An aspartate on a loop of the target, a SUKH-3 domain-containing protein from a Clostridiaceae bacterium, marks the site examined here, together with a neighbouring helix that bears glutamates. The binder is an antibody Fv. Nothing here was measured: every structure and every effect on binding is a prediction.

Target sequence: MNQNTINRLLYAGWHHNRKININSIKQKYNQIGLEMPNNVEQFLIEFGMIKIDAPDKKYYDVDFNPFKAIGDYFDSDYFRECLIEYGVNDMVYPIGEARQSNLIVLMTEQNVFYCFTDGCLVKVGDCIEDMLDCLVGECRKEEIILN

Starting antibody: VH: EVQLVESGGGLIQPGGSLRLSCAASGLTIRHHAMSWVRQAPGKGLEWVSVIRSRDLTYYADSVKGRFTISRDNSKNTLYLQMNSLRAEDTAVYYCARGFDFFDSWGQGTLVTVSS VL: DIQMTQSPSSLSASVGDRVTITCQASQDIFIDLNWYQQKPGKAPKLLIYDADNLYTGVPSRFSGSGSGTDFTFTISSLQPEDIATYYCQQSDNYPKTFGQGTRLEIK

A model of the two together, with the target as the first chain:
Amino acid sequence: MNQNTINRLLYAGWHHNRKININSIKQKYNQIGLEMPNNVEQFLIEFGMIKIDAPDKKYYDVDFNPFKAIGDYFDSDYFRECLIEYGVNDMVYPIGEARQSNLIVLMTEQNVFYCFTDGCLVKVGDCIEDMLDCLVGECRKEEIILN
Amino acid sequence: EVQLVESGGGLIQPGGSLRLSCAASGLTIRHHAMSWVRQAPGKGLEWVSVIRSRDLTYYADSVKGRFTISRDNSKNTLYLQMNSLRAEDTAVYYCARGFDFFDSWGQGTLVTVSS
Amino acid sequence: DIQMTQSPSSLSASVGDRVTITCQASQDIFIDLNWYQQKPGKAPKLLIYDADNLYTGVPSRFSGSGSGTDFTFTISSLQPEDIATYYCQQSDNYPKTFGQGTRLEIK
């Protein structure tokens, strides 16, 4: 990870051995018909409920809050239908929001990370570190997926 | 290939109503933000309205309360209901895909509001 | 509303010239600025999004730069098919607003 990424995570309350209780998040997933995969569970134990504020326009905010990502609107059939248009057939799991709640952050069972809104699909990492460098450090360029 | 085809333009008197349609092929409008953008003759572009996921809608101040954006997903068609039309609404109306940037456009349909 | 001011309103240039068009926002819009080309009687075509990203299929002679309030659009070597009106558009906030346009002609 880039040092700016690490610094912003530390400032937001992350540390290398962070673990949180995610039982309420798992219950929320079950309520919407999702069963949390192990890799999503491990991600949320370490990074869940961290909000990285962007007090100026140089950086965008990221909020790893699955409750906000799910909200009242989450529809897994809708997201699957959208992602299939782009050739992404994997199941996706909501882990947070980015850019002032304009983008939902999605994670697959294979540690691939996307941001999505309204037909705009962006790949932001193939591993946790690349995703964090992209969304938090803003030192790795995202990949817009065009259909 | 994405294709957007507008229809429903014409000549209407001030105070009248008109409904524009935008038939889409090569994309599923349910999955995309869809916008209307207009251009008065000889003038620049003006964003009019967008319908986003879960049917969230936004409007330019100049049309709020008079225009309604909607879509029929079973017909893959976007609509713009225009009420209380004014002379300044005279423009070519484009249907476009997007909310931030507009990467697919129709050919437009002309609306003329004149006595 | 965020006002977008383009300069110049029109210009003429020769084939092979470097052409520069500027766009100024009435407030800080970060990089949320797009550029469009519109040929007479045709719909606009997206060229550049988010200040400096070339849209798929757009020739590399087109480029953009800037952040904050001041943005620049450049054609590195003008071609005859580049005769058009060019528009900037901000996407930072609703309503999404366009510049008044710059008409480009070949001498």
């Amino acid at each position: 990870m880039n040092q700016n990424t690490i610094n912003r995570l530390l400032y937001a309350g992350w540390h290398h051995n962070r673990k949180i209780n995610i039982n309420s998040i798992k219950q929320k997933y079950n309520q919407i018909g999702l069963e949390m995969p192990n890799n999503v569970e491990q991600f949320l134990i370490e990074f869940g409920m961290i909000k990285i504020d962007a007090p100026d326009k140089k950086y965008y905010d990221v909020d790893f809050n699955p409750f906000k990502a799910i909200g009242d609107y989450f529809d897994s059939d809708y997201f699957r239908e959208c992602l299939i248009e782009y050739g992404v057939n994997d199941m996706v799991y909501p882990i947070g929001e980015a850019r002032q709640s304009n983008l939902i952050v999605l994670m697959t069972e294979q540690n691939v990370f996307y941001c999505f809104t309204d037909g705009c699909l962006v790949k932001v990492g193939d591993c946790i570190e690349d995703m964090l460098d992209c969304l938090v450090g803003e030192c790795r360029k995202e990949e817009i997926i065009l259909n | 290939e994405v294709q957007l085809v507008e229809s429903g333009g014409g000549l209407i008197q001030p105070g009248g109503s008109l409904r524009l349609s935008c038939a889409a092929s090569g994309l599923t409008i349910r999955h995309h933000a869809m916008s209307w953008v207009r251009q008065a003759p000889g003038k620049g572009l003006e964003w009019v309205s967008v319908i986003r996921s879960r049917d969230l809608t936004y409007y330019a101040d100049s049309v709020k309360g008079r225009f309604t954006i909607s879509r029929d997903n079973s017909k893959n068609t976007l609509y713009l209901q225009m009420n209380s039309l004014r002379a300044e609404d005279t423009a070519v109306y484009y249907c476009a895909r997007g909310f931030d940037f507009f990467d697919s456009w129709g050919q437009g349909t002309l609306v003329t509001v004149s006595s | 509303d965020i006002q977008m001011t383009q300069s110049p309103s029109s210009l003429s240039a020769s084939v092979g010239d470097r052409v520069t068009i500027t766009c100024q926002a009435s407030q800080d819009i970060f990089i949320d600025l797009n550029w469009y080309q519109q040929k007479p009687g045709k719909a606009p075509k997206l060229l550049i999004y988010d200040a400096d990203n070339l849209y798929t299929g757009v020739p590399s002679r087109f480029s953009g730069s800037g952040s904050g309030t001041d943005f620049t659009f450049t054609i590195s070597s003008l071609q005859p098919e580049d005769i058009a009106t060019y528009y900037c558009q901000q996407s930072d906030n609703y309503p999404k607003t366009f510049g008044q346009g710059t008409r480009l002609e070949i001498k």

The prefixes H: and L: denote the antibody's heavy and light chains, each numbered sequentially, and unprefixed residues belong to the target. At the outset, CDR-H1 lies along the helix at Tyr78, Glu81, Cys82 and Glu85, CDR-H2 meets the loop aspartate, Asp118, and the light chain reaches Lys57 and Leu146.

The first round, H:p.His31Asn + H:p.Arg97Ser, is predicted to destabilize the complex severely. H:His31, in CDR-H1, rests against Tyr78, Glu81, Cys82 and Glu85, hydrogen-bonds to both glutamates, and pairs its backbone with Gly119. H:Arg97, in CDR-H3, only grazes Asn147. The variant has no reliable binding geometry. Losing the histidine ring is the likelier cause, though the paired mutations cannot be separated.

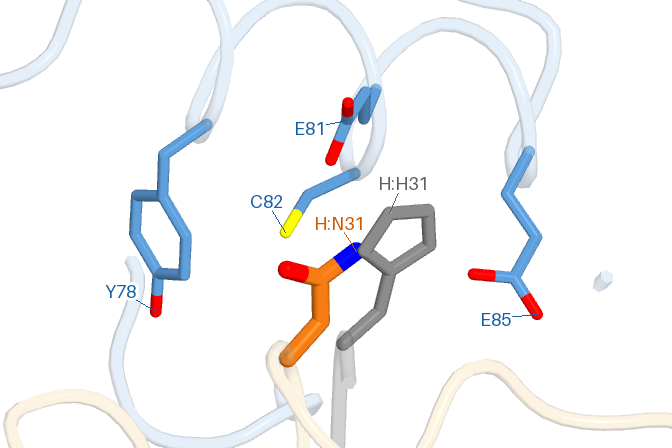
H:p.His31Asn beside Tyr78, Glu81, Cys82 and Glu85, with the old side chain gray, the new one orange and target residues blue. Here and below, any dashes link polar atoms that lie close in one sampled model; a bond that most other predictions lack is treated as absent in the text.

H:p.His31Arg, compared with the starting antibody, is predicted to reduce affinity sharply. A positive charge might seem suited to the glutamates, yet the variant cannot be placed with confidence. Arginine is probably too long for the space the compact ring occupies.

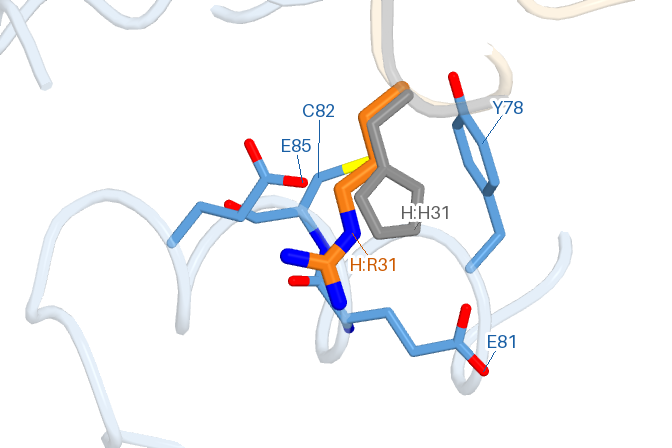
H:p.His31Arg, laid onto the earlier design's pose, with Tyr78, Glu81, Cys82 and Glu85.

With H:p.His31Gln + H:p.Arg52His, engagement with the target likely fades drastically. H:Arg52, in CDR-H2, forms a salt bridge with Asp118 and a hydrogen bond to Thr117. Histidine there is shorter and mostly neutral, while glutamine at H:31 offers polar groups without a ring. No dependable complex emerges, and either mutation could be responsible.

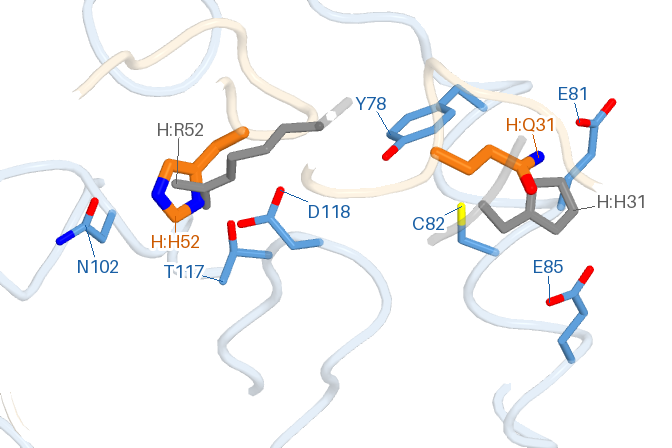
H:p.His31Gln + H:p.Arg52His, with target residues including Glu81, Glu85, Thr117 and Asp118.

H:p.His31Lys is expected to leave the complex far less stable, again with no trustworthy placement. Neither amides nor long cations have replaced this histidine, which suggests that the helix rewards a flat ring able to pack and hydrogen-bond at once.

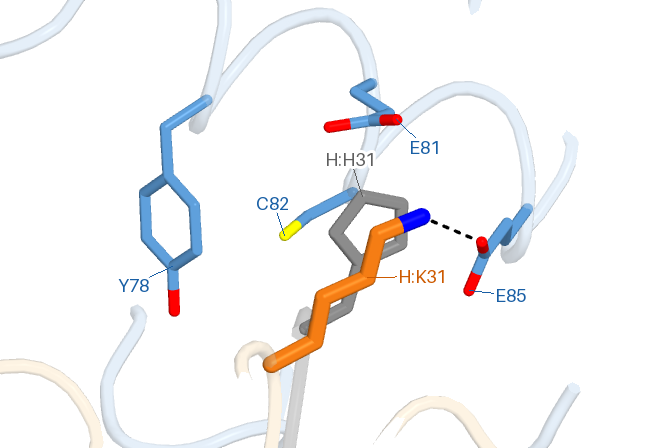
H:p.His31Lys beside Tyr78, Glu81, Cys82 and Glu85.

L:p.Asp92Glu is predicted to lower affinity. L:Asp92, in CDR-L3, makes a salt bridge with Lys57. Glutamate keeps the charge but adds a methylene, and the binding mode becomes uncertain, so the carboxylate's position may matter as well as its charge.

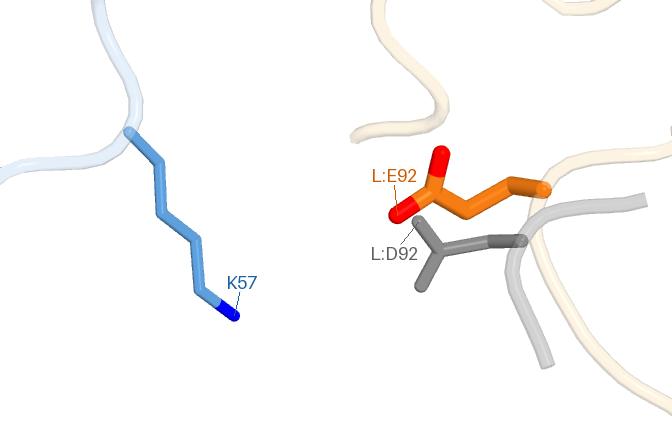
L:p.Asp92Glu and Lys57.

The H:p.His32Arg variant likely engages the target far more weakly. H:His32, in CDR-H1, hydrogen-bonds to Glu85 and lies against Gly119, whereas the arginine variant finds no convincing fit. A long, flexible cation may be a poor substitute for a ring beside that glycine.

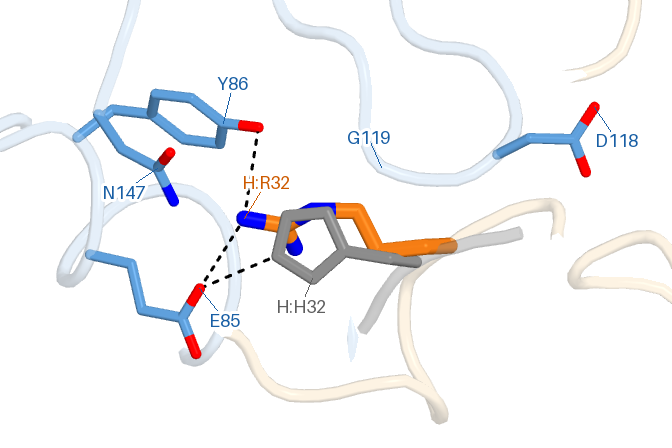
H:p.His32Arg amid Glu85, Tyr86, Asp118, Gly119 and Asn147.

L:p.Asp92Gln destabilizes the modelled complex. The salt bridge to Lys57 gives way to a faint contact from the neutral amide. Both replacements at L:92 are longer than aspartate and both fare worse, consistent with a preference for a short acid. The starting antibody remains the best design so far.

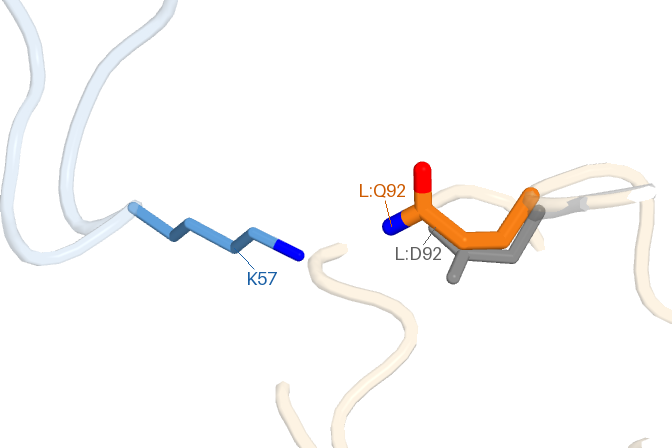
L:p.Asp92Gln and Lys57.

H:p.Ser53Arg is predicted to enhance affinity. In CDR-H2, the serine hydrogen-bonds to Asp118 through both its backbone and its hydroxyl. Arginine retains the backbone bond and lies against both Asp118 and Tyr78, and this reach from loop to helix plausibly explains the gain. Elsewhere, H:Phe99 trades contact with Asp118 for Cys120, H:Ala33 eases away from Asp118, and L:Phe30 leaves Tyr60. This becomes the best design so far.

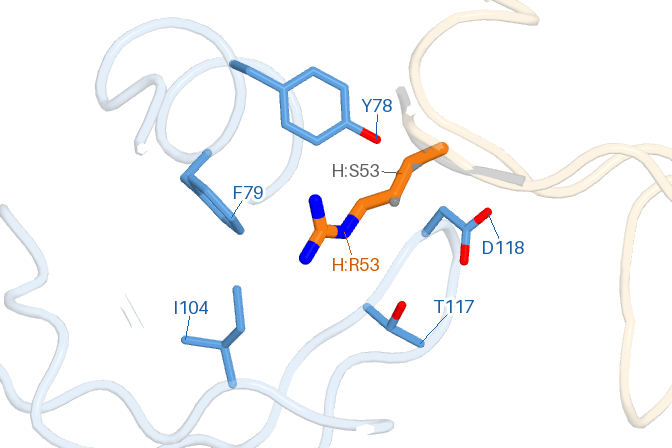
H:p.Ser53Arg with Tyr78, Phe79, Ile104, Thr117 and Asp118.

Under H:p.Arg52Leu, engagement likely falls away steeply. Leucine can supply neither the salt bridge to Asp118 nor the hydrogen bond to Thr117, and no credible arrangement results. Those polar interactions appear central, even with an arginine now next door.

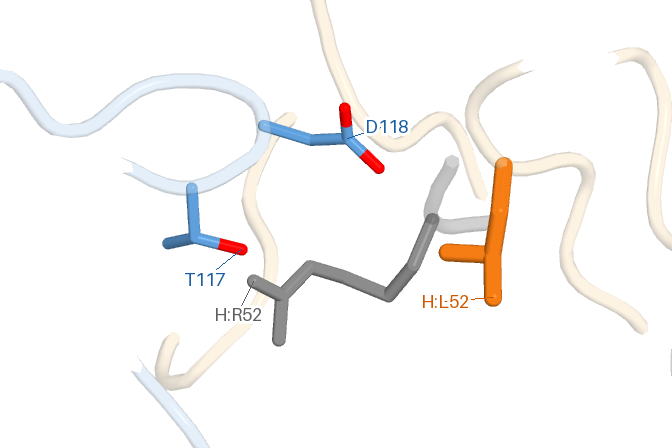
H:p.Arg52Leu with Thr117 and Asp118.

H:p.Arg52Glu + H:p.Phe99Ser is computed to destabilize the complex greatly, leaving its geometry unresolved. Glutamate would set a negative charge against Asp118, while serine removes the CDR-H3 ring that covers Thr117 and Cys120. Since the leucine variant already shows how sensitive H:52 is, this round says little about H:Phe99 alone.

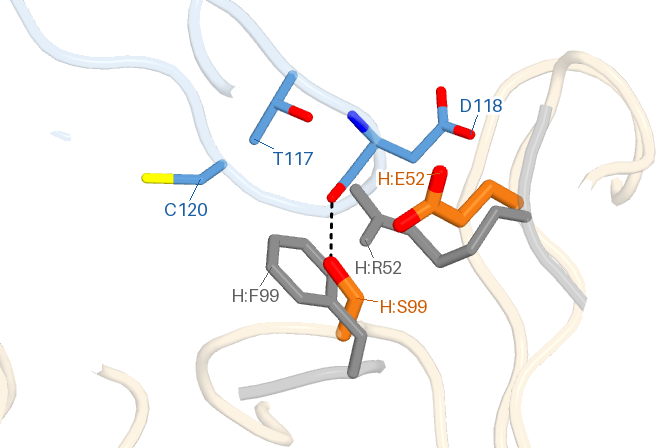
H:p.Arg52Glu + H:p.Phe99Ser with Thr117, Asp118 and Cys120.

H:p.His32Tyr + L:p.Phe30Tyr is predicted to raise affinity over the best design so far. H:Tyr32 keeps the histidine's hydrogen bond to Glu85, adds one to Asn147, and settles against Glu85 and Gly119. In CDR-L1, L:Tyr30 touches Lys58 just as the phenylalanine does. H:Arg97 gains a hydrogen bond to the Asn147 backbone, while H:Arg52 loses its bond to Thr117. The contacts point toward the heavy-chain tyrosine, but neither mutation is tested alone. Both are carried forward.

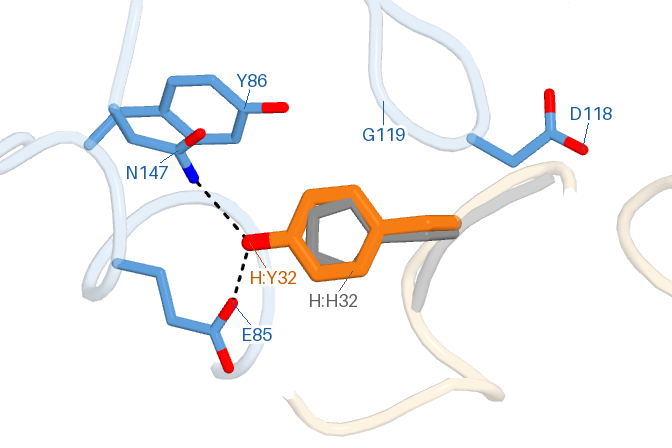
H:p.His32Tyr with Glu85, Tyr86, Asp118, Gly119 and Asn147.

The L:p.Asp32Gln variant's engagement likely intensifies. This CDR-L1 position only brushes Arg99, both before and after. Elsewhere, H:Arg52 recovers its hydrogen bond to Thr117 and H:Arg97 gives up its bond to Asn147. The local contacts do not explain the improvement. The glutamine joins the best design so far.

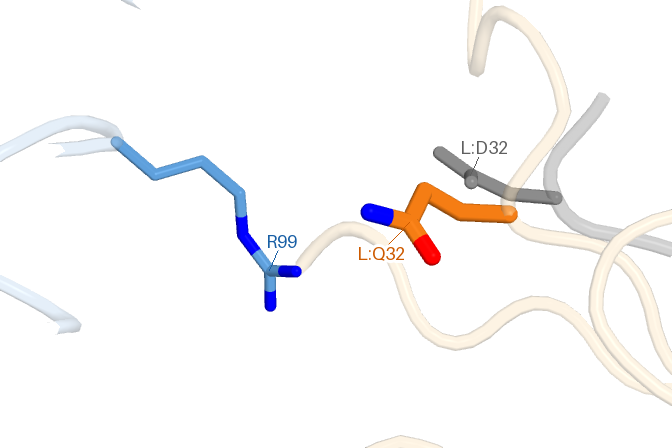
L:p.Asp32Gln and Arg99.

H:p.Tyr32His + L:p.Gln32Glu is expected to destabilize the complex. Histidine still bonds to Glu85, but lacks the tyrosine's link to Asn147 and its close fit against Glu85 and Gly119. L:Glu32 forms a new salt bridge with Arg99, which is not enough to make the pair favorable. The result fits a preference for tyrosine at H:32, although the glutamate could carry a cost of its own.

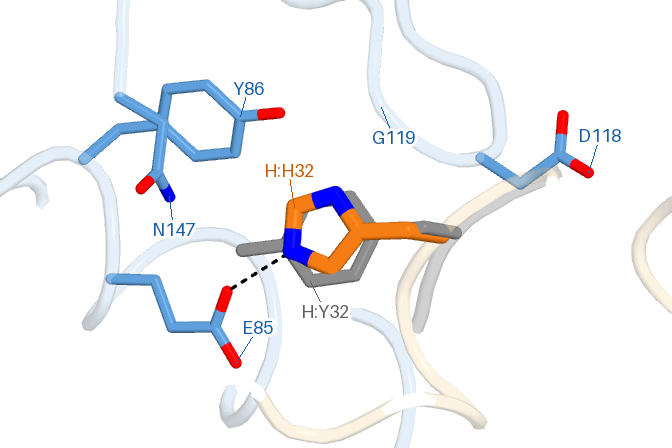
H:p.Tyr32His with Glu85, Tyr86, Asp118, Gly119 and Asn147.

H:p.Arg53Thr is predicted to cut affinity substantially. Threonine touches Asp118 and hydrogen-bonds to it through backbone and hydroxyl, but does not reach Tyr78. H:His31 and H:Tyr32 lose their packing against Glu85, and H:Phe99 leaves Cys120. New hydrogen bonds from H:Thr28 to Glu85 and H:His31 to Gly119, and renewed H:Ala33 contact with Asp118, do not compensate. As with serine, a small hydroxyl residue seems to offer less here than arginine's long reach.

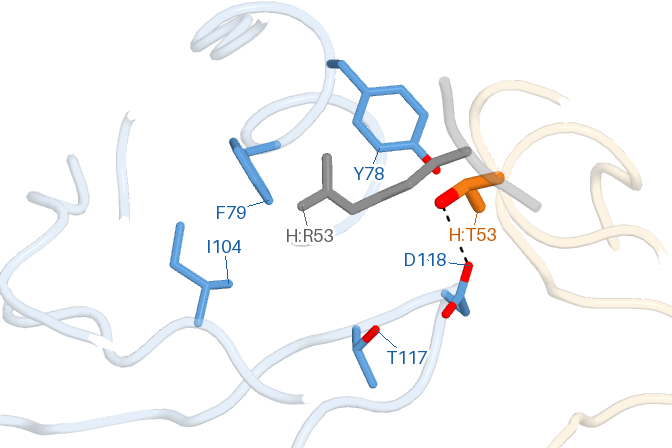
H:p.Arg53Thr with Tyr78, Phe79, Ile104, Thr117 and Asp118.

The best design overall carries H:p.His32Tyr + H:p.Ser53Arg + L:p.Phe30Tyr + L:p.Asp32Gln. It is predicted to bind far better than the starting antibody, with a confidently modelled interface.

Final antibody: VH: EVQLVESGGGLIQPGGSLRLSCAASGLTIRHYAMSWVRQAPGKGLEWVSVIRRRDLTYYADSVKGRFTISRDNSKNTLYLQMNSLRAEDTAVYYCARGFDFFDSWGQGTLVTVSS VL: DIQMTQSPSSLSASVGDRVTITCQASQDIYIQLNWYQQKPGKAPKLLIYDADNLYTGVPSRFSGSGSGTDFTFTISSLQPEDIATYYCQQSDNYPKTFGQGTRLEIK

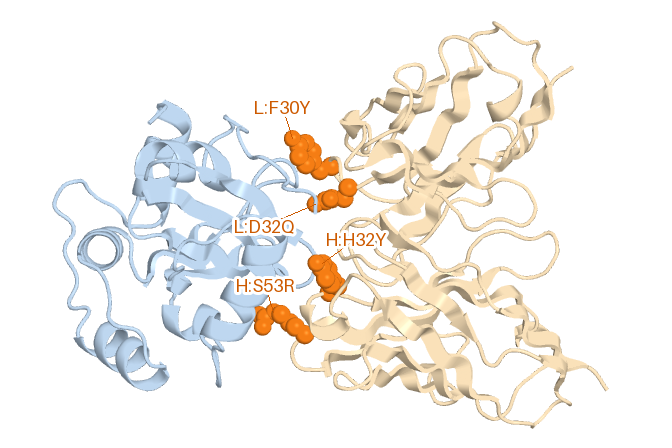
The whole final complex, with the target pale blue, the antibody pale orange and side chains that differ from the start as orange spheres.

For this target, the predictions favor rings along the acidic helix: histidine at H:31 against Tyr78, Glu81, Cys82 and Glu85, and probably tyrosine at H:32, linking Glu85 to Asn147. Around Asp118 they favor arginine at H:52 for the salt bridge and at H:53 for contact extending to Tyr78. Lys57 is best served by aspartate at L:92, and glutamine is preferred to aspartate at L:32 for unclear reasons. The modelled interface also rests on H:Arg30 pairing with Glu81, H:Asp100 pairing with Arg99, H:Phe99 covering Thr117 and Cys120, L:Tyr30 against Lys57, Lys58 and Arg140, and aromatics around Leu146, though none of these is tested alone.

The predictions argue against long cations at H:31, arginine at H:32, giving up the arginine at H:52, small hydroxyl residues at H:53, and longer side chains at L:92. Complementary charge alone is a poor guide on this surface, where shape and reach appear to matter just as much.